# Designing a helical minibinder against a cupin domain

A tryptophan stood out at this binding site, a large aromatic side chain with an aspartate on one side and a glycine on the other. It belonged to an (S)-ureidoglycine aminohydrolase cupin domain-containing protein from Actinomycetota, the target of a 92-residue helical minibinder. All structures and binding outcomes described here came from computation rather than measurement.

Target sequence: MSHPPVVASTWQSLFDRLEDWGLKPGADSGTPMTRGCVLKTWQNVETGLWECTPGGWTVEDRPDEESVIILAGRARVTDADGTVNVISEGSTVVFPRGWYGRWDVEETIVKYYVSIR

Starting binder: SNEDERVEEVAAQLNQQQVELAKEKIENPNDIEALEQLIEQYEQLIEQYEQYKDSPGKGGRKIRRFLKAAEETLEHVKKRLKKAKEEQAKQQ

Structure prediction before any mutation:
């Protein structure tokens, strides 16, 4: 039996489906709380929506490759060499597997993501 | 029955404890005793989550999400403790 496409007319229509995913693990600034909605998984791939309130954390040896479009909010992403990228609505980011850096969320972020482990 | 609602209530209660742990200040980042106490609290919290980790439904999904977050945070705190012990050893 084939699976139908997952469809939302707007990403905002998924907002009421966000589930509490708890505190962002390892946060070292603020208390960033996360919510999420998994739209689809198959094999080693997950895609969905993720929300995170202000706060900051480091990323060490990122376990997945993640493609992202930012739907709302604002954050600073700092690379291992100190390069800072400000991301906000419309920004597209690809976080490579093995990446070292940090996130600092300044305004509640909402992202659409595809994660490949 | 209300089993899924009960599991959701347990998930909410445990997550509230987890949020309170995250708010605890450690003024000295090398405070080994404080870090060890925090590790013990996360381990106790994880043990409680694990009692429900195979629960079906929405409550079970929340338990597994919160458990994953707690396990990852515990790993971060353990790394901080290791660094604090190494720093103490350098001063001896």
């Amino acid at each position: 039996m084939s699976h139908p496409p997952v469809v939302a007319s707007t990403w905002q229509s998924l907002f009421d489906r966000l589930e509490d995913w708890g505190l962002k693990p390892g946060a070292d600034s603020g208390t960033p709380m996360t919510r999420g909605c998994v739209l689809k998984t198959w094999q080693n791939v997950e895609t969905g929506l993720w929300e995170c309130t202000p706060g900051g954390w480091t990323v060490e040896d990122r376990p997945d490759e993640e493609s992202v479009i930012i739907l709302a909010g604002r954050a600073r992403v700092t690379d291992a060499d100190g390069t800072v990228n400000v991301i906000s609505e419309g920004s597209t980011v690809v976080f490579p597997r093995g990446w070292y850096g940090r996130w600092d969320v300044e305004e509640t972020i909402v992202k659409y993501y595809v994660s490949i482990r | 029955s209300n089993e899924d609602e009960r599991v959701e209530e347990v998930a909410a209660q445990l997550n509230q404890q987890q949020v309170e742990l995250a708010k605890e200040k450690i003024e000295n980042p090398n405070d080994i005793e404080a870090l060890e106490q925090l590790i013990e609290q996360y381990e106790q919290l994880i043990e409680q989550y694990e009692q429900y980790k195979d629960s079906p439904g929405k409550g079970g999904r929340k338990i597994r999400r919160f458990l994953k977050a707690a396990e990852e945070t515990l790993e971060h705190v353990k790394k901080r403790l290791k660094k604090a012990k190494e720093e103490q050893a350098k001063q001896q």

The tryptophan, Trp21, lay in a target strand running from Glu19 to Leu23, followed by a loop at Pro25 and Gly26. The binder faced the site with helices 1 and 3. A script made each design by mutating the working design, meaning the best binder so far, and the two were then compared. The starting binder was the first working design.

## The tryptophan strand and its neighbors

The first design carried Phe66Lys in helix 3, and its predicted affinity decreased. The binder's phenylalanine had rested against target Asp20, Trp21 and Gly22, whereas the lysine variant could not be docked with confidence. A flexible, charged chain was probably a poor substitute for a flat ring on this stretch of strand.

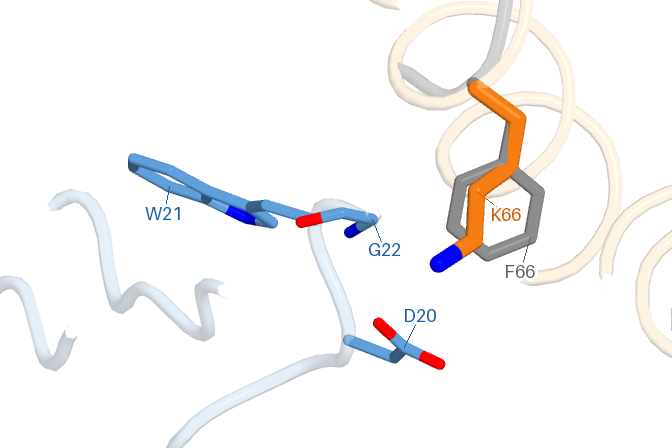
Phe66Lys at target Asp20, Trp21 and Gly22, with the variant overlaid on the earlier pose and the old side chain in gray, the new in orange and target residues in blue. Here and below, any dashes link polar atoms that lie close in one sampled model; only those that persist from model to model count as bonds in the text.

Ala22Leu in helix 1, together with Phe66Ile, Glu72Tyr and Lys79Arg in helix 3, ranked lower. Besides the ring at 66, the replaced residues had supplied packing against target Leu23 (from Ala22) and Pro25 (from Glu72), and a salt bridge to target Glu60 (from Lys79). No reliable complex emerged, and no single mutation could be blamed.

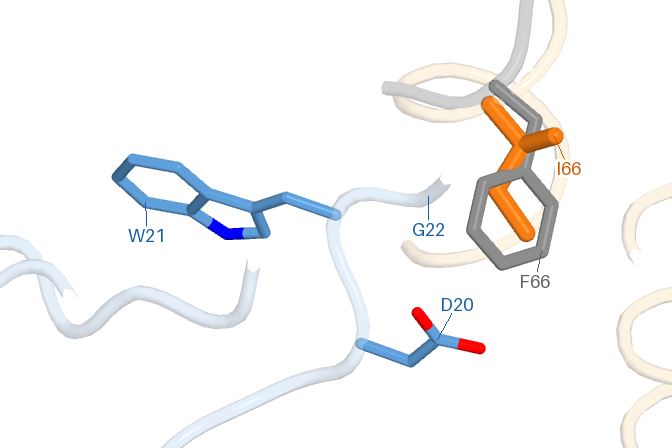
Phe66Ile beside target Asp20, Trp21 and Gly22.

Ala22Lys alone was computed to be unfavorable. The alanine's methyl group had nestled against target Leu23, and with lysine the binder's placement became uncertain. The space there may have suited only a small side chain. The starting binder remained the working design.

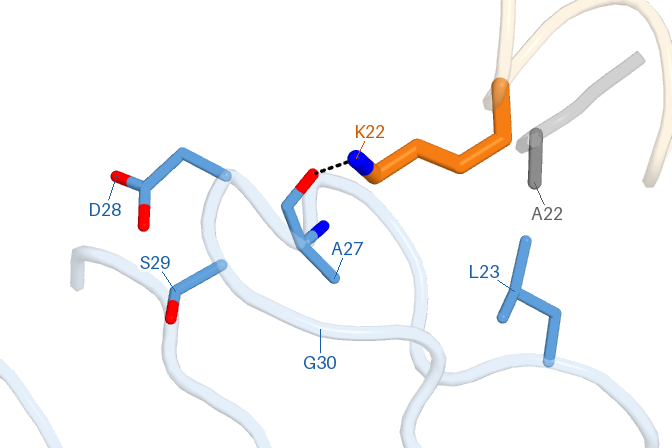
Ala22Lys near target Leu23 and the stretch from Ala27 to Gly30.

## Helix 1 and the stretch from Ala27 to Thr31

With Ile26Gln in helix 1, predicted affinity increased. The isoleucine had made no consistent contact, but glutamine hydrogen-bonded to the backbone of target Ala27 and Gly30 and lay against Asp28 and Ser29. Binder Lys23 also came to rest on target Thr31. An amide can both donate and accept hydrogen bonds, which likely let it use backbone groups that a hydrocarbon could not. Gln26 entered the working design.

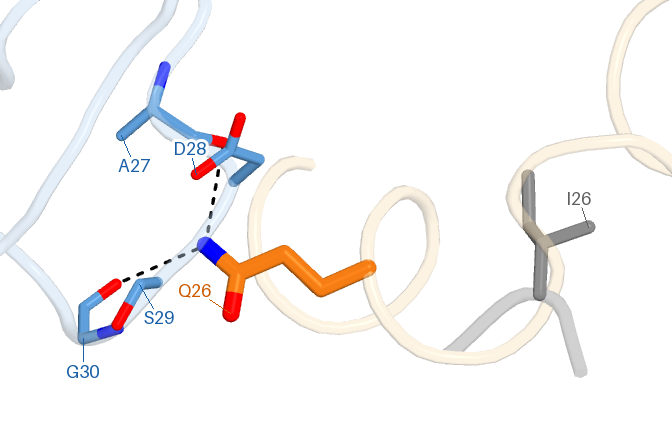
Ile26Gln at target Ala27, Asp28, Ser29 and Gly30, with the old binder overlaid on the new pose.

A design combining Lys25Arg in helix 1 with Arg65His, Ala69Ile and Glu72Gln in helix 3 was far inferior by the score. Binder Arg65 had lain on target Trp21 and Glu72 on Pro25, while Lys25 and Ala69 had only grazed the surface. The variant had no dependable pose. Shortening residue 65 or crowding position 69 could have contributed, but neither was tested alone.

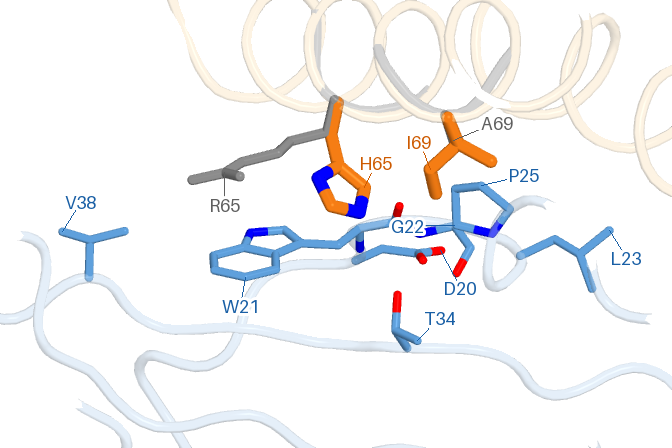
Arg65His and Ala69Ile overlaid on the earlier pose, near target Asp20 to Leu23, Pro25, Thr34 and Val38.

## Around Glu19, Asp20 and Trp21

Asn15Asp, in helix 1, ranked lower. The asparagine had brushed target Gly22 and Met33, and aspartate did much the same, with Leu23 added. These contacts explained little, although a new negative charge may have been unwelcome beside an acidic strand.

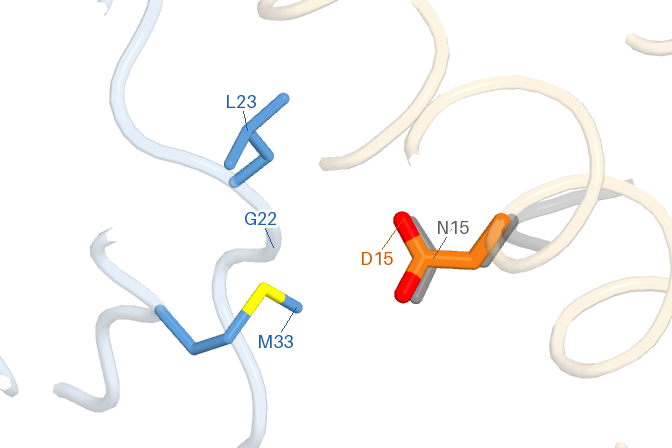
Asn15Asp near target Gly22, Leu23 and Met33.

Predicted affinity also decreased with Arg65Lys in helix 3. Both side chains lay against target Trp21, so the contact itself survived. Arginine's flat guanidinium group can stack on an indole ring, and it may have covered the tryptophan better than lysine did.

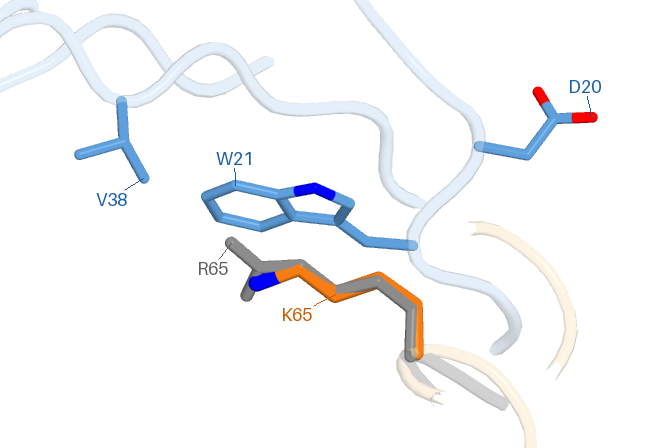
Arg65Lys with target Asp20, Trp21 and Val38.

One helical turn earlier, Arg61Lys was computed to be unfavorable. The arginine had leaned on target Glu19 and formed a salt bridge with it, while the lysine variant found no trustworthy placement. Keeping the charge was not enough, perhaps because arginine offered more reach and more hydrogen-bond donors. The working design kept both arginines.

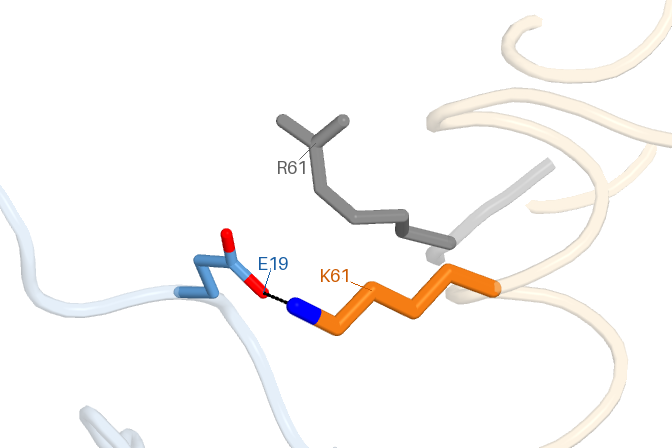
Arg61Lys beside target Glu19.

## Helix 3 from the Gly26 loop to the strand

Thr73Glu in helix 3 produced a large increase in predicted affinity. In the working design, threonine had only skimmed target Pro25 and Gly26, although it had hydrogen-bonded to Gly26 in the starting complex. Glutamate formed a hydrogen bond to the Gly26 backbone. Glycine leaves its backbone accessible, and the longer side chain plausibly brought a good acceptor within easy reach of the NH group. Glu73 was carried forward.

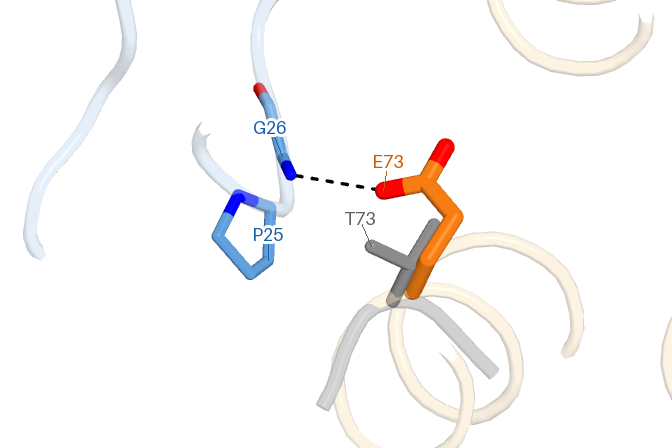
Thr73Glu at target Pro25 and Gly26.

The combination of Gln26Gly, Arg61Tyr, Glu73Asp and His76Leu ranked far lower. It removed the glutamine that bonded to target Ala27 and Gly30, the arginine paired with Glu19 and the histidine resting on Pro25 and Gly26, and it shortened the acid that reached Gly26. No credible pose remained, and the effects could not be separated.

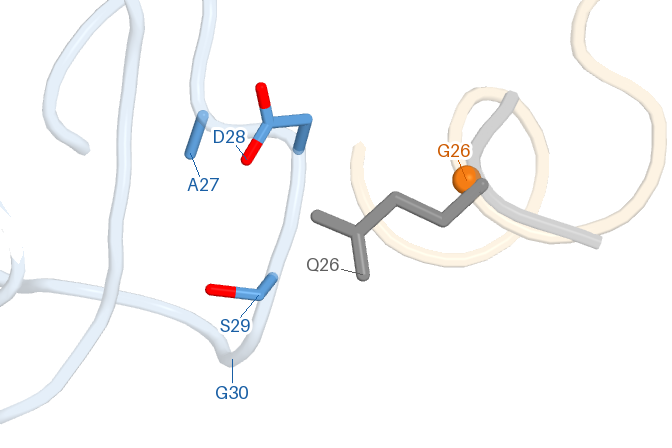
Gln26Gly overlaid on the earlier pose, beside target Ala27, Asp28, Ser29 and Gly30.

Phe66Lys, now made in the presence of Gln26 and Glu73, was far inferior by the score. Lysine formed a salt bridge with target Asp20 but gave up the ring's packing along Asp20, Trp21 and Gly22. Over in helix 1, Gln26 lost its hydrogen bond to target Ala27. An exposed ion pair apparently could not repay these losses.

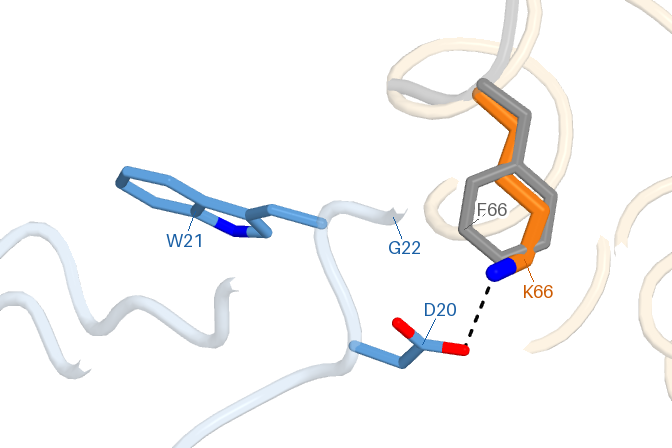
Phe66Lys with target Asp20, Trp21 and Gly22.

Asp31Asn in a binder loop, with Lys62Gln, Ala69Asn and His76Tyr in helix 3, was computed to be favorable. Where alanine had rested on target Pro25, Asn69 hydrogen-bonded to the backbone of Trp21 and Leu23. Tyr76 lay on target Gly26, whereas histidine had covered Pro25 as well. Neither Asn31 nor Gln62 held a lasting contact. Binder Gln18 gained packing on target Leu23, and binder Lys23 lost its packing on Thr31.

An amide pairing with a strand's backbone was an attractive explanation, but no design isolated it. All four mutations joined the working design.

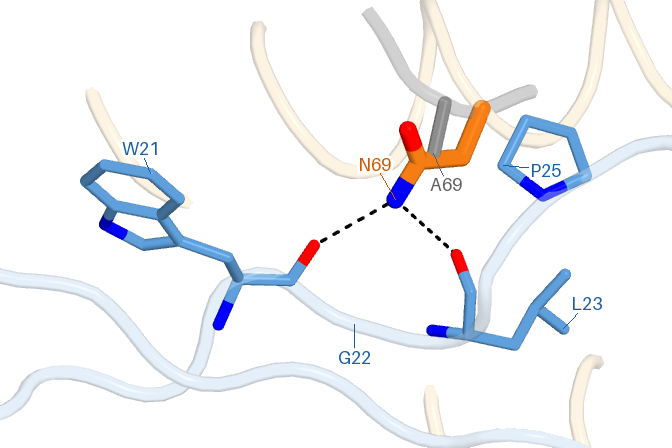
Ala69Asn beside target Trp21, Gly22, Leu23 and Pro25.

On this new background, Phe66Lys decreased predicted affinity. This time lysine kept the packing along target Asp20, Trp21 and Gly22 and added a salt bridge to Asp20. Helix 1 traded contacts: Asn15, Val19 and Lys23 settled on target Gly22, Leu23 and Thr31, respectively, while Gln18 left Leu23. The contacts did not account for the decrease, though a rigid ring may have fitted more snugly and cost less to remove from water.

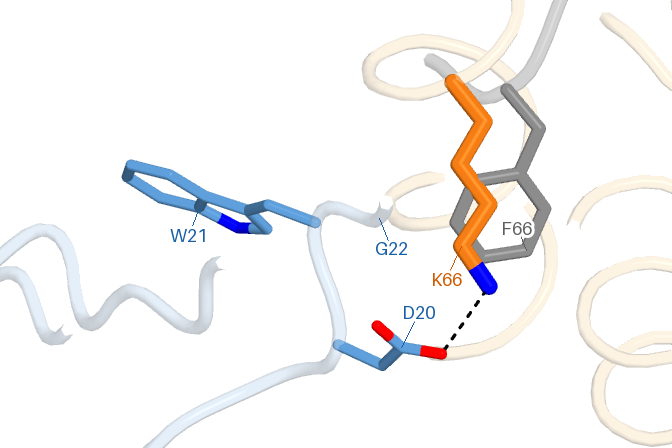
Phe66Lys against target Asp20, Trp21 and Gly22.

A design with Asn15Leu and Gln18Glu in helix 1 and Arg61Phe and Phe66Arg in helix 3 ranked far lower. Leu15 rested on target Gly22 and Met33, replacing the hydrogen bond that Asn15 by then made to Asp20. Glu18 stayed on target Leu23, and Phe61 lay against Glu19 and Val38, where arginine had been making only slight contact with Glu19. Arg66 packed against target Asp20 and Trp21, engaging both the charge and the backbone of Asp20, and binder Arg65 gained a salt bridge to target Glu46.

However, binder Gln26 lost its bond to target Ala27, and Asn69 its bond to Leu23. Those backbone interactions may have been worth more than the new ion pairs.

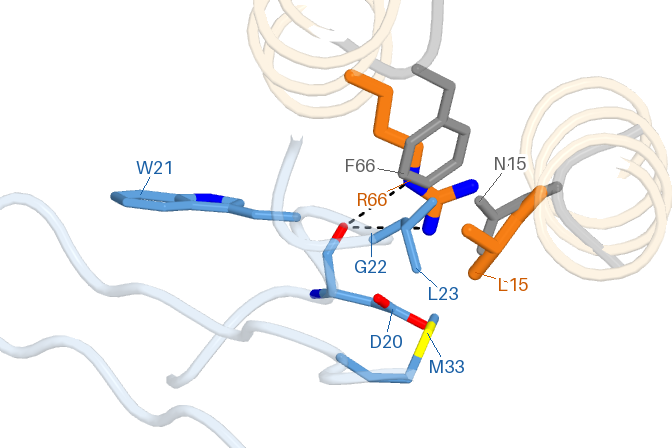
Phe66Arg and Asn15Leu near target Asp20 to Leu23 and Met33.

## Helix 2 and the margins of the interface

Tyr52Leu, in helix 2, was inferior by the score. Neither residue was in steady contact with the target, yet binder Gln18 lost its packing on target Leu23. Any effect was presumably indirect, perhaps through the way the helices fitted together.

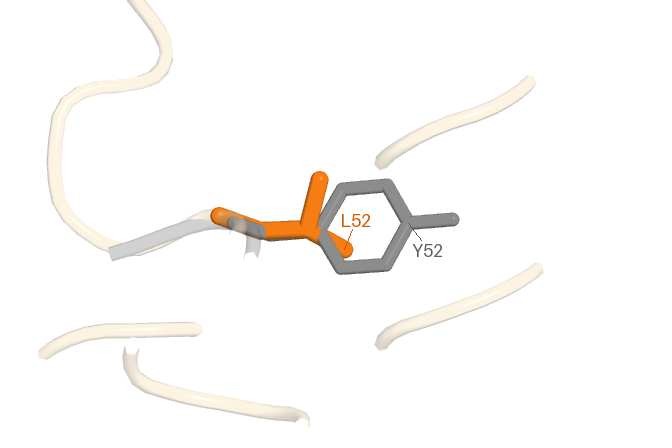
Tyr52Leu, with no target residue close enough to be drawn.

Asn15Phe was computed to be unfavorable. The ring lay against target Gly22, Leu23 and Met33, but the asparagine's hydrogen bond to Asp20 disappeared, as did the packing of binder Val19 on Met33. Taken with the aspartate and leucine variants, this suggested that a small, neutral polar group suited position 15.

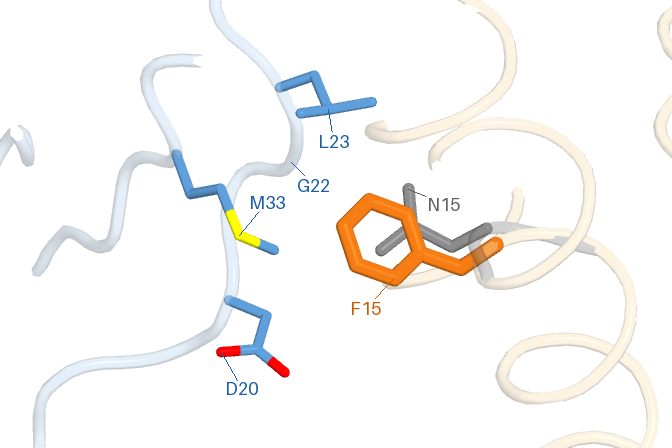
Asn15Phe among target Asp20, Gly22, Leu23 and Met33.

## The target backbone from Trp21 to Gly30

Predicted affinity decreased sharply for Lys25Glu, Gln26His, Glu72Arg and Glu73Arg together. In the working design, binder Lys25 had bonded to the backbone of target Ala27, Gln26 to that of Ala27 and Gly30, and Glu73 to that of Gly26, while both glutamates lay on Pro25. The variant could not be placed reliably. The charge reversals swapped hydrogen-bond donors and acceptors, which probably mismatched the backbone they faced.

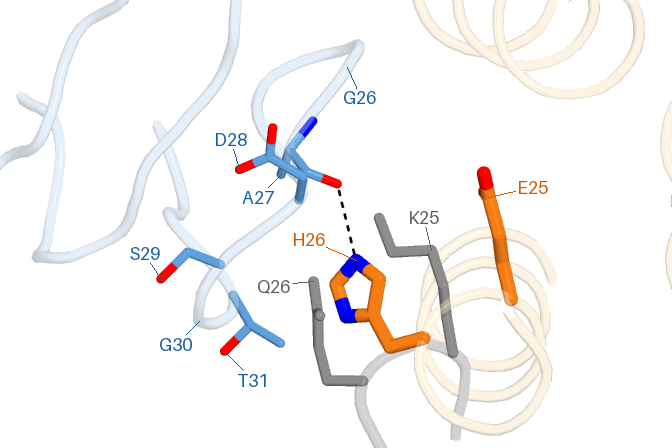
Gln26His and Lys25Glu beside the target stretch from Gly26 to Thr31.

Lys23Arg, Lys25Arg and Gln26His in helix 1, combined with Asn69Ile in helix 3, ranked far lower. Arg25 preserved the bond to target Ala27, and Arg23 lost only a faint contact with Thr31. His26 rested on target Gly30 and Thr31 and Ile69 on Trp21, but neither reproduced the backbone hydrogen bonds of the amide it replaced. Binder Gln18 also left target Leu23. Exchanging those bonds for simple packing was the likeliest cost, though it was not isolated.

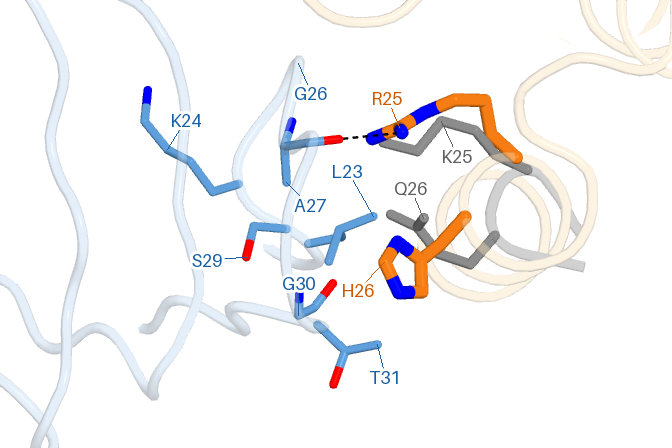
Gln26His and Lys25Arg near target Leu23, Lys24, Gly26, Ala27 and Ser29 to Thr31, with the old binder overlaid on the new pose.

The set Ala22Ile, Tyr42Ile, Phe66His and Tyr76Phe was computed to be unfavorable. Ile22 pressed on target Leu23, which alanine had by then only brushed, and Phe76 covered Pro25 as well as Gly26. Position 42, in helix 2, stayed clear of the target. His66 merely grazed the strand that phenylalanine had covered. Binder Lys23 regained target Thr31, but Gln18 lost its packing on Leu23, and Lys25 and Asn69 lost their backbone bonds to Ala27 and Leu23, respectively. The added hydrophobic contact apparently did not compensate.

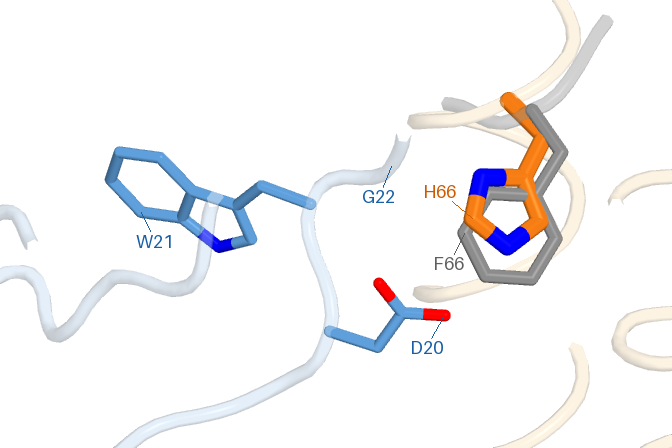
Phe66His at target Asp20, Trp21 and Gly22.

## The interface as a whole

The best design overall carried Ile26Gln, Asp31Asn, Lys62Gln, Ala69Asn, Thr73Glu and His76Tyr. It ranked far higher than the starting binder, and its interface was predicted with confidence.

Final binder: SNEDERVEEVAAQLNQQQVELAKEKQENPNNIEALEQLIEQYEQLIEQYEQYKDSPGKGGRQIRRFLKNAEEELEYVKKRLKKAKEEQAKQQ

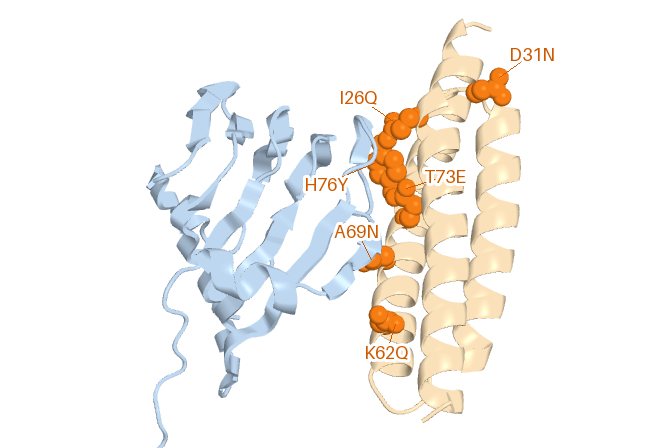
The final complex, with the target in pale blue, the binder in pale orange and the side chains that differ from the start as orange spheres.

The predictions favored a binder that offered polar side chains to the target's accessible backbone. The clearest evidence came from single mutations: glutamine at binder position 26 for target Ala27 and Gly30, and glutamate at 73 for target Gly26. Asn69 and Lys25 followed the same pattern, bonding along the tryptophan strand and to Ala27, although neither was tested alone.

Along that strand, the predictions favored flat side chains, with Phe66 over target Asp20 to Gly22 and Arg65 on Trp21. Around them, binder Asn15 bonded to target Asp20, Gln18 and Val19 rested on Leu23 and Met33, and Glu72 and Tyr76 covered the Pro25 and Gly26 loop. Arginine was preferred to lysine at 61, although its salt bridge had faded by the final design.

The predictions argued against replacing Phe66 with a positive charge to pair with target Asp20, enlarging binder positions 15 or 22, placing an acid at 15, and trading backbone hydrogen bonds for extra hydrophobic contact.